Client: The target is a bacterial HicB-like antitoxin domain-containing protein, with this sequence: MAIILKERATALTAIVEPSDGKYVIVCPELDLAAEGDTLEAAFEDLIEMAIDYAEQYMEEYDRFSQSPNRAAHAPFIQAIHAMGSKEHVKTLFT

The starting nanobody, numbered sequentially along its chain, is: QLQLQESGPGLVKPSETLSLTCTVSGGSISSGAYFWGWIRQPPGKGLEWIGHIFYTGRAGYEPSLENRVTISVDTSKNQFSLKLSSVTAADTAVYYCARERYWPRPLHRGQGTLVTVSS

The predicted pose of the binder on its target:
Amino acid sequence: MAIILKERATALTAIVEPSDGKYVIVCPELDLAAEGDTLEAAFEDLIEMAIDYAEQYMEEYDRFSQSPNRAAHAPFIQAIHAMGSKEHVKTLFT
Amino acid sequence: QLQLQESGPGLVKPSETLSLTCTVSGGSISSGAYFWGWIRQPPGKGLEWIGHIFYTGRAGYEPSLENRVTISVDTSKNQFSLKLSSVTAADTAVYYCARERYWPRPLHRGQGTLVTVSS
């Protein structure tokens, strides 16, 4: 586990596009999508979703980390879990 | 409001391919905020997640099924589909399509359709 937490360069991506009068924001590293009436609202929704997903992932870590479609999420999940706060988790996004 | 409706054959022979379609109304698949998924409930068992697809075509599948499952999306028809190949009696279940924000928590699901695998 220590090896996975050694790197801060594991940055998450937020890809934004307008859609139907809202903003859609996608994090491809975690396969998450969120939306909001403003860019800030969409980003806040994405952050809350990422934290919630990370908590669920850690509760069933062996199951999620062995899934071919979810295994690649593990380093990002561990980084999110280690941050401990919403404000710190935001720093993982570029 | 958003509605999801499953359609497809209720009876499939062993070794053949189970094929279902979900028609979405009251919302657009290509809105970009959601994943579109399939779940099932075998008789006397709990719900099992099968997989999902994002409107761009990116799909994710339950590991035990991934060699037999394909989920596709057709945004022009506002539909997404499930194909599960080489079925056995163990694939008998009520199949639901669903809208998800992230796996494994569906936000909305259809009424479900029973698919029986039998000779």

Consultant: Every structure and every effect on binding discussed here comes from a computer model, with nothing measured.

Client: What happens with G60→L in the binder's CDR2?

Consultant: The glycine only grazes target N69. With leucine, predicted affinity rises sharply, and the edit is kept. L60 rests against target D31 and H73, probably filling space that glycine leaves empty. Elsewhere, binder S31 gains a hydrogen bond to target D20, and the backbone of binder A33 gains one to target E35.

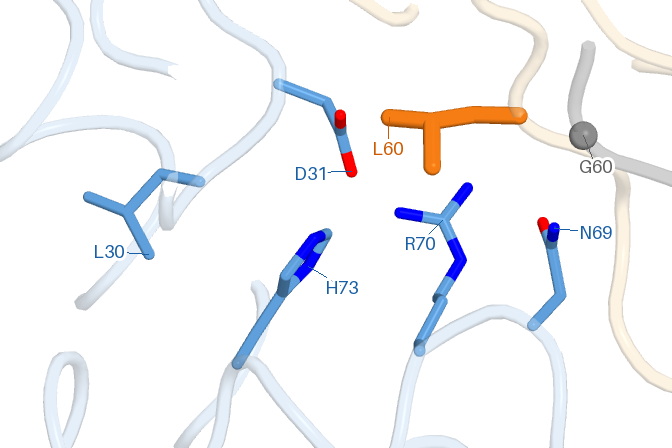
G60→L, with the old side chain gray, the new one orange, and target residues including D31, N69 and H73 blue. Here and below, any dashes link polar atoms that lie close in one sampled model; only those that persist from model to model count as bonds in the text.

Client: What about a polar residue there, L60→N?

Consultant: Giving up the leucine that lies against target D31 and H73 brings a large predicted loss. Asparagine touches target R70 instead, and binder R101 loses a salt bridge to target E35. The two side chains are similar in size, so leucine's nonpolar character seems to matter.

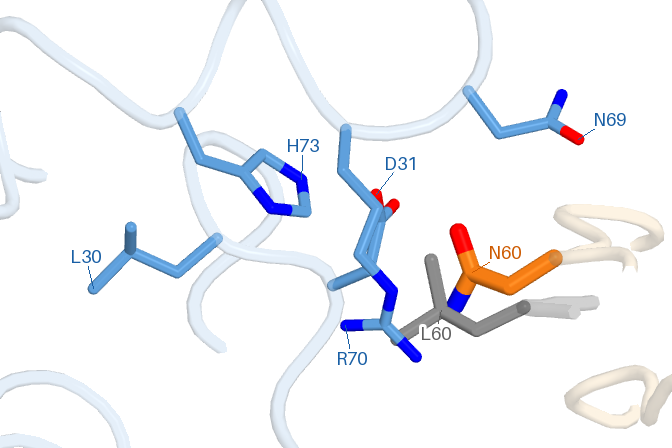
L60→N beside target D31, R70 and H73.

Client: How does R101→M in CDR3 fare?

Consultant: This arginine forms salt bridges with target E35 and D45. The variant ranks far worse than the best design so far, and the model cannot place it reliably. Methionine is long but uncharged, which suggests that this acidic patch needs a positive partner.

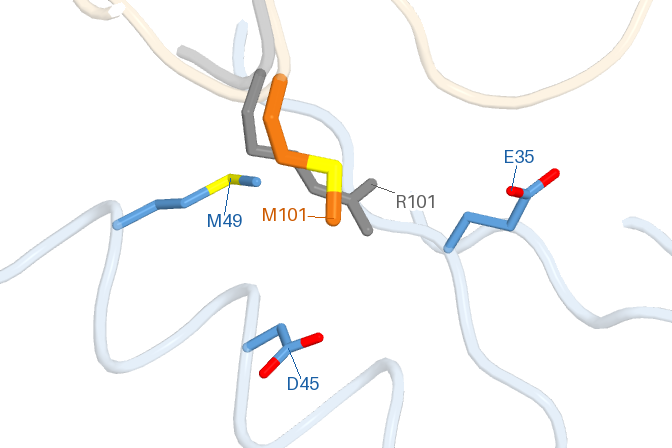
R101→M with target E35, D45 and M49.

Client: And Y34→L in CDR1?

Consultant: The tyrosine makes only glancing contact with target E35. Leucine is expected to hurt badly. It finds no lasting contact, while binder A33 loses its hold on target E35 and binder S31 its bond to target D20. The ring may support the loop's shape so that its neighbours can reach the target.

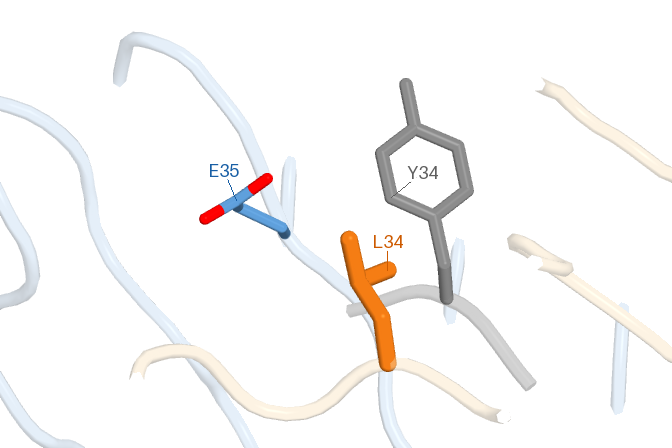
Y34→L near target E35.

Client: Suppose S31→K, Y61→H, Y102→N and P104→L come together, across all three CDRs.

Consultant: Beforehand, S31 bonds to target D20, the Y61 backbone bonds to target N69, Y102 lies against target M49 and D52, and P104 brushes target Q56. Predicted affinity falls steeply. K31 has no stable partner, H61 keeps the backbone bond, N102 meets target L32 and M49, and L104 reaches target D52. Losing the serine's bond or the ring at 102 could be responsible, but the effects cannot be separated.

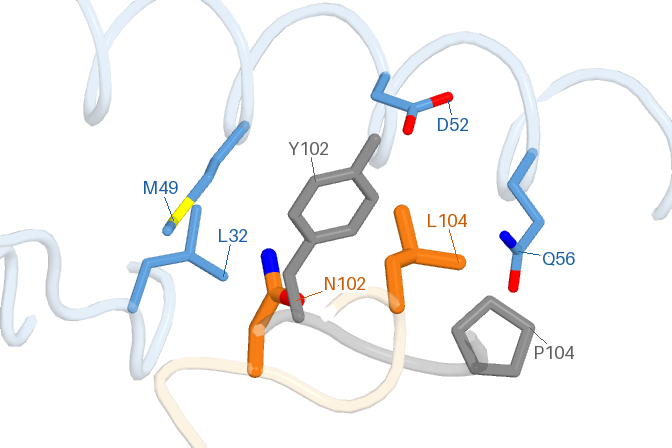
Y102→N and P104→L among target L32, M49, D52 and Q56.

Client: What does Y102→T do alone?

Consultant: It removes the ring lying against target M49 and D52, and is predicted to destabilize the complex greatly. Threonine hydrogen-bonds to target D52 and Q56 and touches target Y53, but contacts disappear elsewhere, including that of binder L60 with target H73. New polar bonds apparently cannot replace the broad aromatic surface.

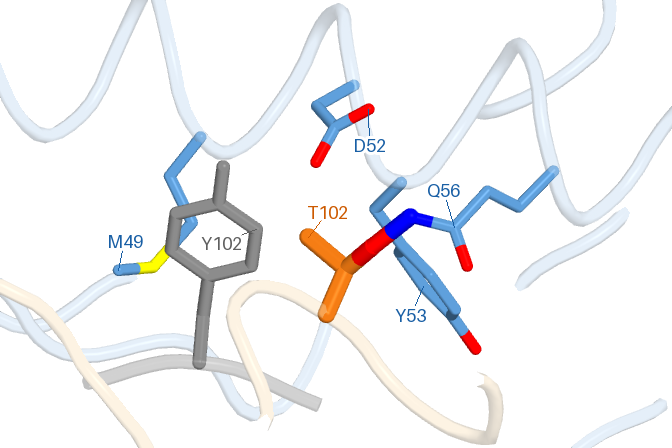
Y102→T with target M49, D52, Y53 and Q56.

Client: What comes of A33→W in the binder's CDR1?

Consultant: The alanine nestles against a target strand at A33, A34 and E35, with its backbone bonded to that glutamate. Tryptophan ranks far worse, and no dependable bound arrangement emerges. There is probably too little room for its double ring where the chains approach so closely.

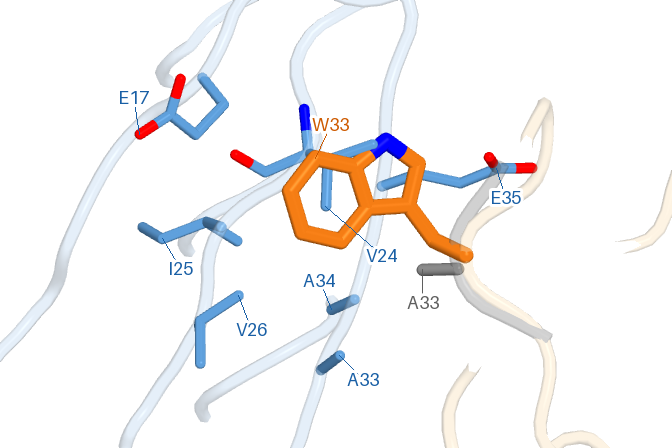
A33→W laid onto the earlier design's pose, near target V24, A33, A34 and E35.

Client: And F35→P, in the same loop?

Consultant: The phenylalanine covers target L32 and A33. Proline gives a heavy predicted loss and leaves the binder's placement uncertain. It removes the aromatic ring and constrains the backbone, and either change could explain the result.

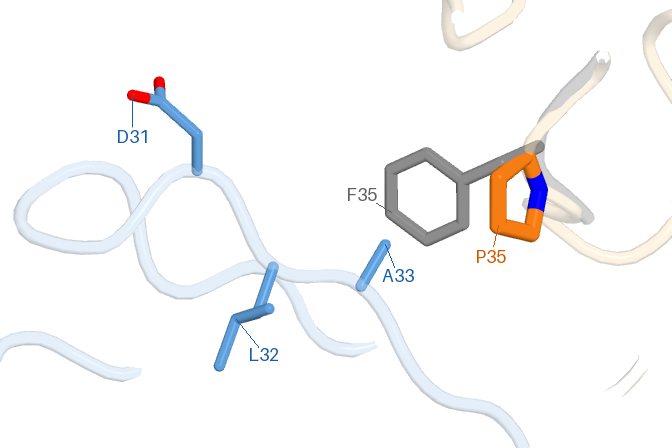
F35→P overlaid on the earlier design's pose, with target D31, L32 and A33.

Client: How about R58→M in CDR2?

Consultant: The arginine forms a salt bridge with target D31. Methionine is predicted to stabilize the complex, and this becomes the best design so far. M58 settles against target V26, D31 and L32. Despite the aspartate, much of this patch is nonpolar, so a flexible hydrophobic chain plausibly offers more than the charge pair does.

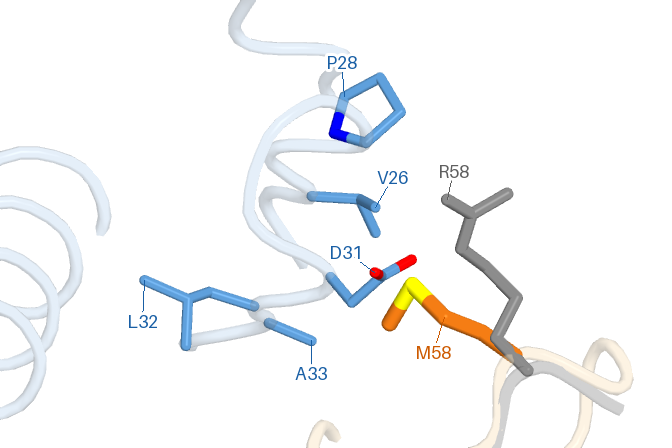
R58→M beside target V26, D31 and L32.

Client: With L60 and M58 in place, what does binder A33→G do?

Consultant: It removes the methyl group that sits against target A33, A34 and E35. Predicted affinity falls a long way. Glycine merely skims target V24 and E35, and binder S31 loses its bond to target D20. Alanine probably provides both a snug fit and a steadier backbone.

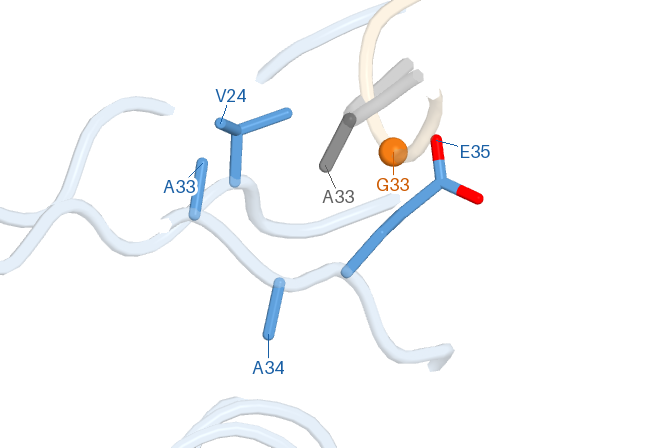
A33→G with target V24, A33, A34 and E35.

Client: What if binder A33→G is combined with M58→R, W103→P and R105→S?

Consultant: The alanine lies on that same strand, and M58 on target V26, D31 and L32. In CDR3, W103 lightly touches target Y53 and Q56, while R105 pairs with target D52. The variant ranks far worse. All four replacements make only faint contacts, and the salt bridge from 105 is gone. The glycine edit is costly alone, so this says little about the other three.

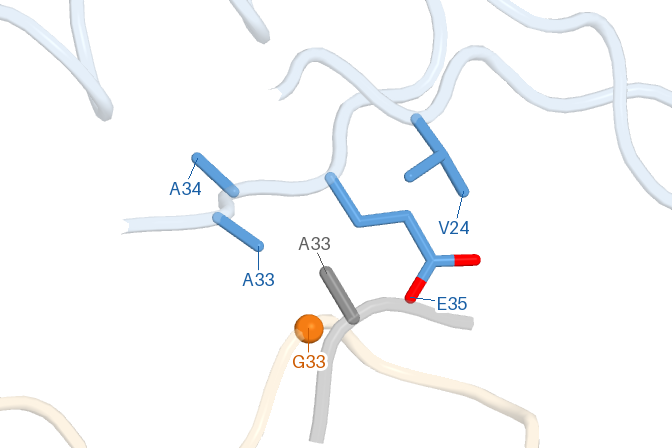
The A33→G edit of this combination, facing target V24, A33, A34 and E35.

Client: How do G32→D, A59→M, R101→Y and Y102→P fare together?

Consultant: G32 in CDR1 just reaches target S19, V24 and E35, and A59 in CDR2 grazes target N69. R101 pairs with target E35 and D45, while Y102 bonds to target D45 and leans on target M49. The set is expected to hurt severely. D32 finds no steady partner, M59 remains peripheral, Y101 hardly reaches target E35, and P102 meets target A33, A34 and M49. The lost salt bridges are a likely contributor, as with R101→M.

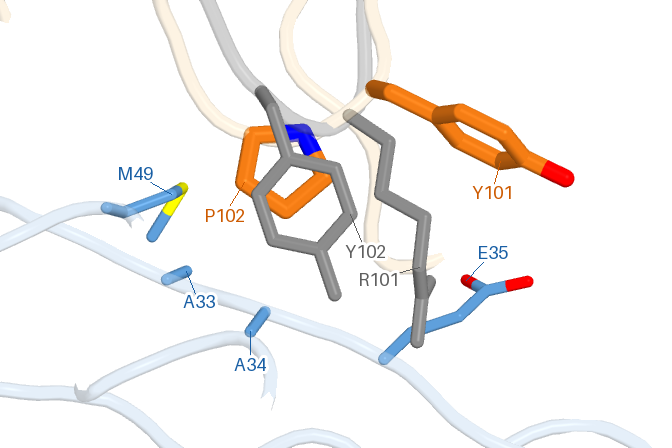
Y102→P and R101→Y near target A33, A34, E35 and M49, with the old binder laid onto the new pose.

Client: And binder A33→F?

Consultant: Again the starting point is alanine tucked against target A33, A34 and E35. Phenylalanine produces a large predicted loss, with no trustworthy pose. Together with tryptophan and glycine, it suggests a narrow size window, where a methyl group is useful and a ring is too much.

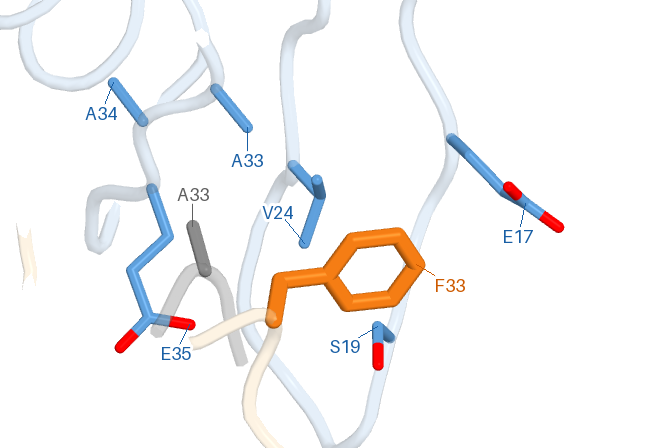
A33→F near target V24, A33, A34 and E35.

Client: What about F35→Y, Y55→R, A59→Y and W103→F together?

Consultant: F35 rests on target L32 and A33. The others make only marginal contacts: Y55 in CDR2 with target E17, A59 with target N69, and W103 with target Y53 and Q56. Predicted affinity rises, and all four edits are carried forward.

Y35 hydrogen-bonds to the backbone of target A33 and touches target M49, R55 forms a salt bridge with target E17, and Y59 lies against target N69. F103 fits against target L32 and Y53, with its backbone bonded to target Q56. These additions seem to outweigh binder L60 loosening from target D31 and H73, though no single edit can take the credit.

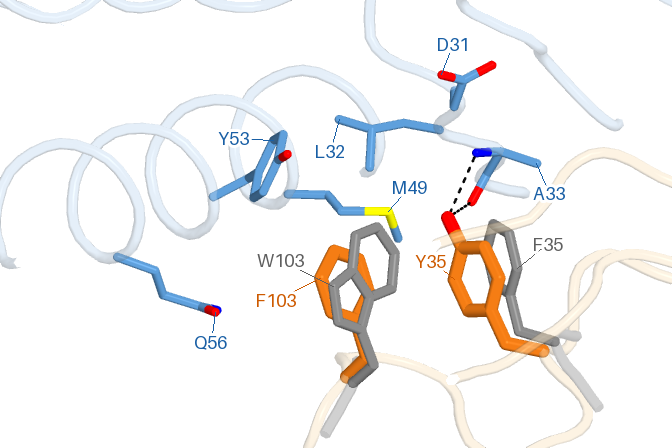
W103→F and F35→Y among target L32, A33, M49, Y53 and Q56.

Client: From there, what does Y35→H do?

Consultant: The tyrosine links the backbone of target A33 with target M49. Histidine ranks far worse than the best design so far. It bonds to the backbone of target D31 instead and touches target A33, without the methionine contact. Its smaller, more polar ring probably fills this site less well than tyrosine or phenylalanine.

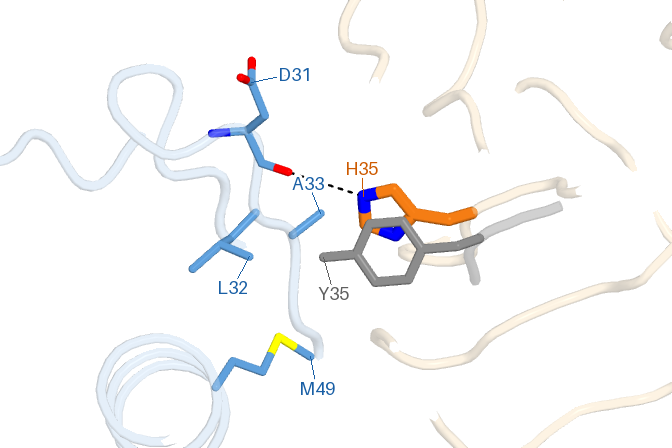
Y35→H with target D31, L32, A33 and M49.

Client: And S31→Y in CDR1?

Consultant: In this design the serine only brushes target S19 and D20. Predicted affinity is essentially unchanged, so serine stays. Tyrosine does lean on target D20, but this is probably an edge position where extra contact adds little.

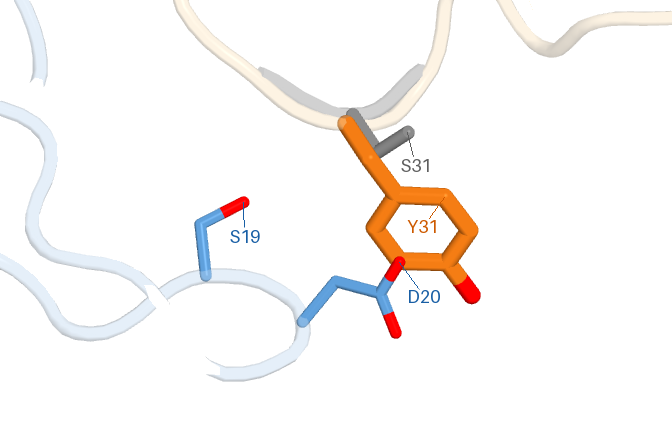
S31→Y beside target S19 and D20.

Client: What happens when the binder takes A33→Y, M58→K, L60→E and Y61→W?

Consultant: The alanine now contacts target V24 as well as target A33, A34 and E35, and M58 lies on target D31 and L32. L60 sits loosely near target D31 and H73, among others, and the Y61 backbone bonds to target N69 and R70. The combination is predicted to destabilize the complex strongly, and the model settles on no clear pose. A ring at 33 is a likely culprit given the earlier variants, though the new charges at 58 and 60 may contribute.

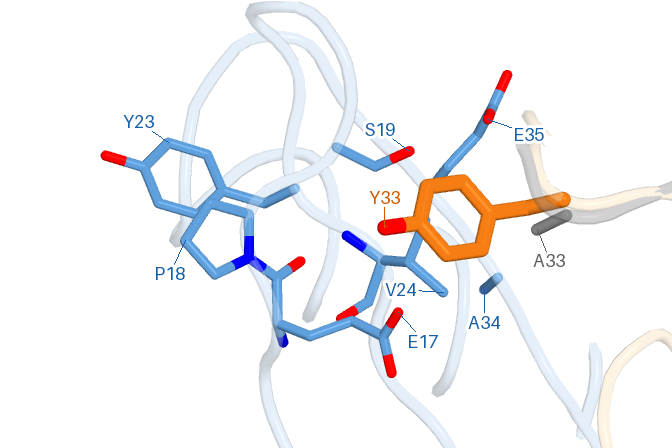
A33→Y superimposed on the earlier design's pose, near target E17, V24, A34 and E35.

Client: How does M58→R do by itself?

Consultant: It trades the methionine on target D31 and L32 for the original arginine. The predicted loss is large, so methionine stays. R58 restores the salt bridge to target D31 and touches target P28, but gives up target L32. This supports the inference that nonpolar contact matters more here than charge pairing.

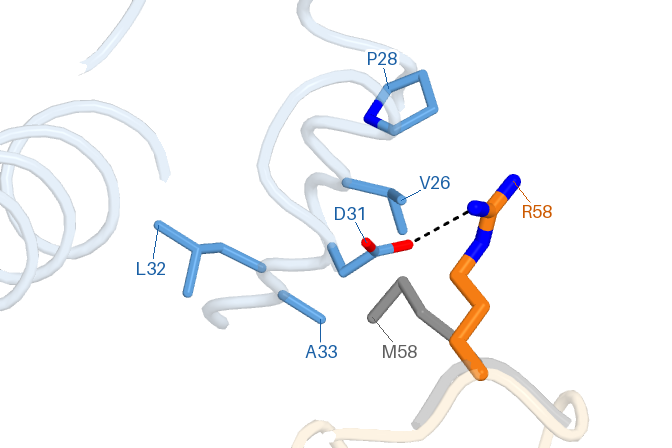
M58→R with target V26, P28, D31 and L32.

Client: Which design is best overall?

Consultant: The one carrying F35→Y, Y55→R, R58→M, A59→Y, G60→L and W103→F. It ranks far better than the start, and its interface is modelled with confidence. Its sequence is: QLQLQESGPGLVKPSETLSLTCTVSGGSISSGAYYWGWIRQPPGKGLEWIGHIFRTGMYLYEPSLENRVTISVDTSKNQFSLKLSSVTAADTAVYYCARERYFPRPLHRGQGTLVTVSS

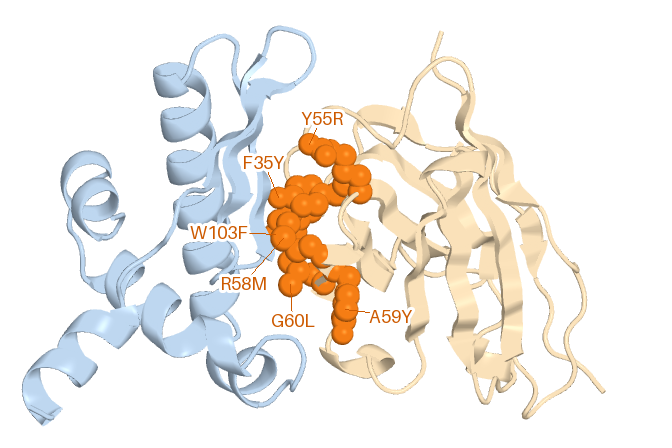
The whole final complex, with the target pale blue, the binder pale orange, and side chains that differ from the start as orange spheres.

Client: So what does this target want from a binder?

Consultant: The predictions favor a close fit along the target strand from A33 to E35, with alanine at binder position 33, tyrosine retained at 34, and tyrosine or phenylalanine at 35. In CDR2 they favor nonpolar methionine at 58 and leucine at 60. In CDR3 they favor arginine at 101, facing target E35 and D45, and tyrosine at 102, against target M49.

Binder Y35, R55, Y59 and F103 are favored as a group. The modelled interface also includes salt bridges from binder R105 to target D52 and from binder E62 to target R63, and backbone bonds from binder Y61, though no variant isolates their worth.

The predictions argue against rings or glycine at binder position 33, leucine at 34, proline or histidine at 35, arginine at 58, asparagine at 60, a neutral residue at 101, and small side chains at 102. They also suggest that a new hydrogen bond or salt bridge is a poor trade on this target when it costs a well-fitted nonpolar contact.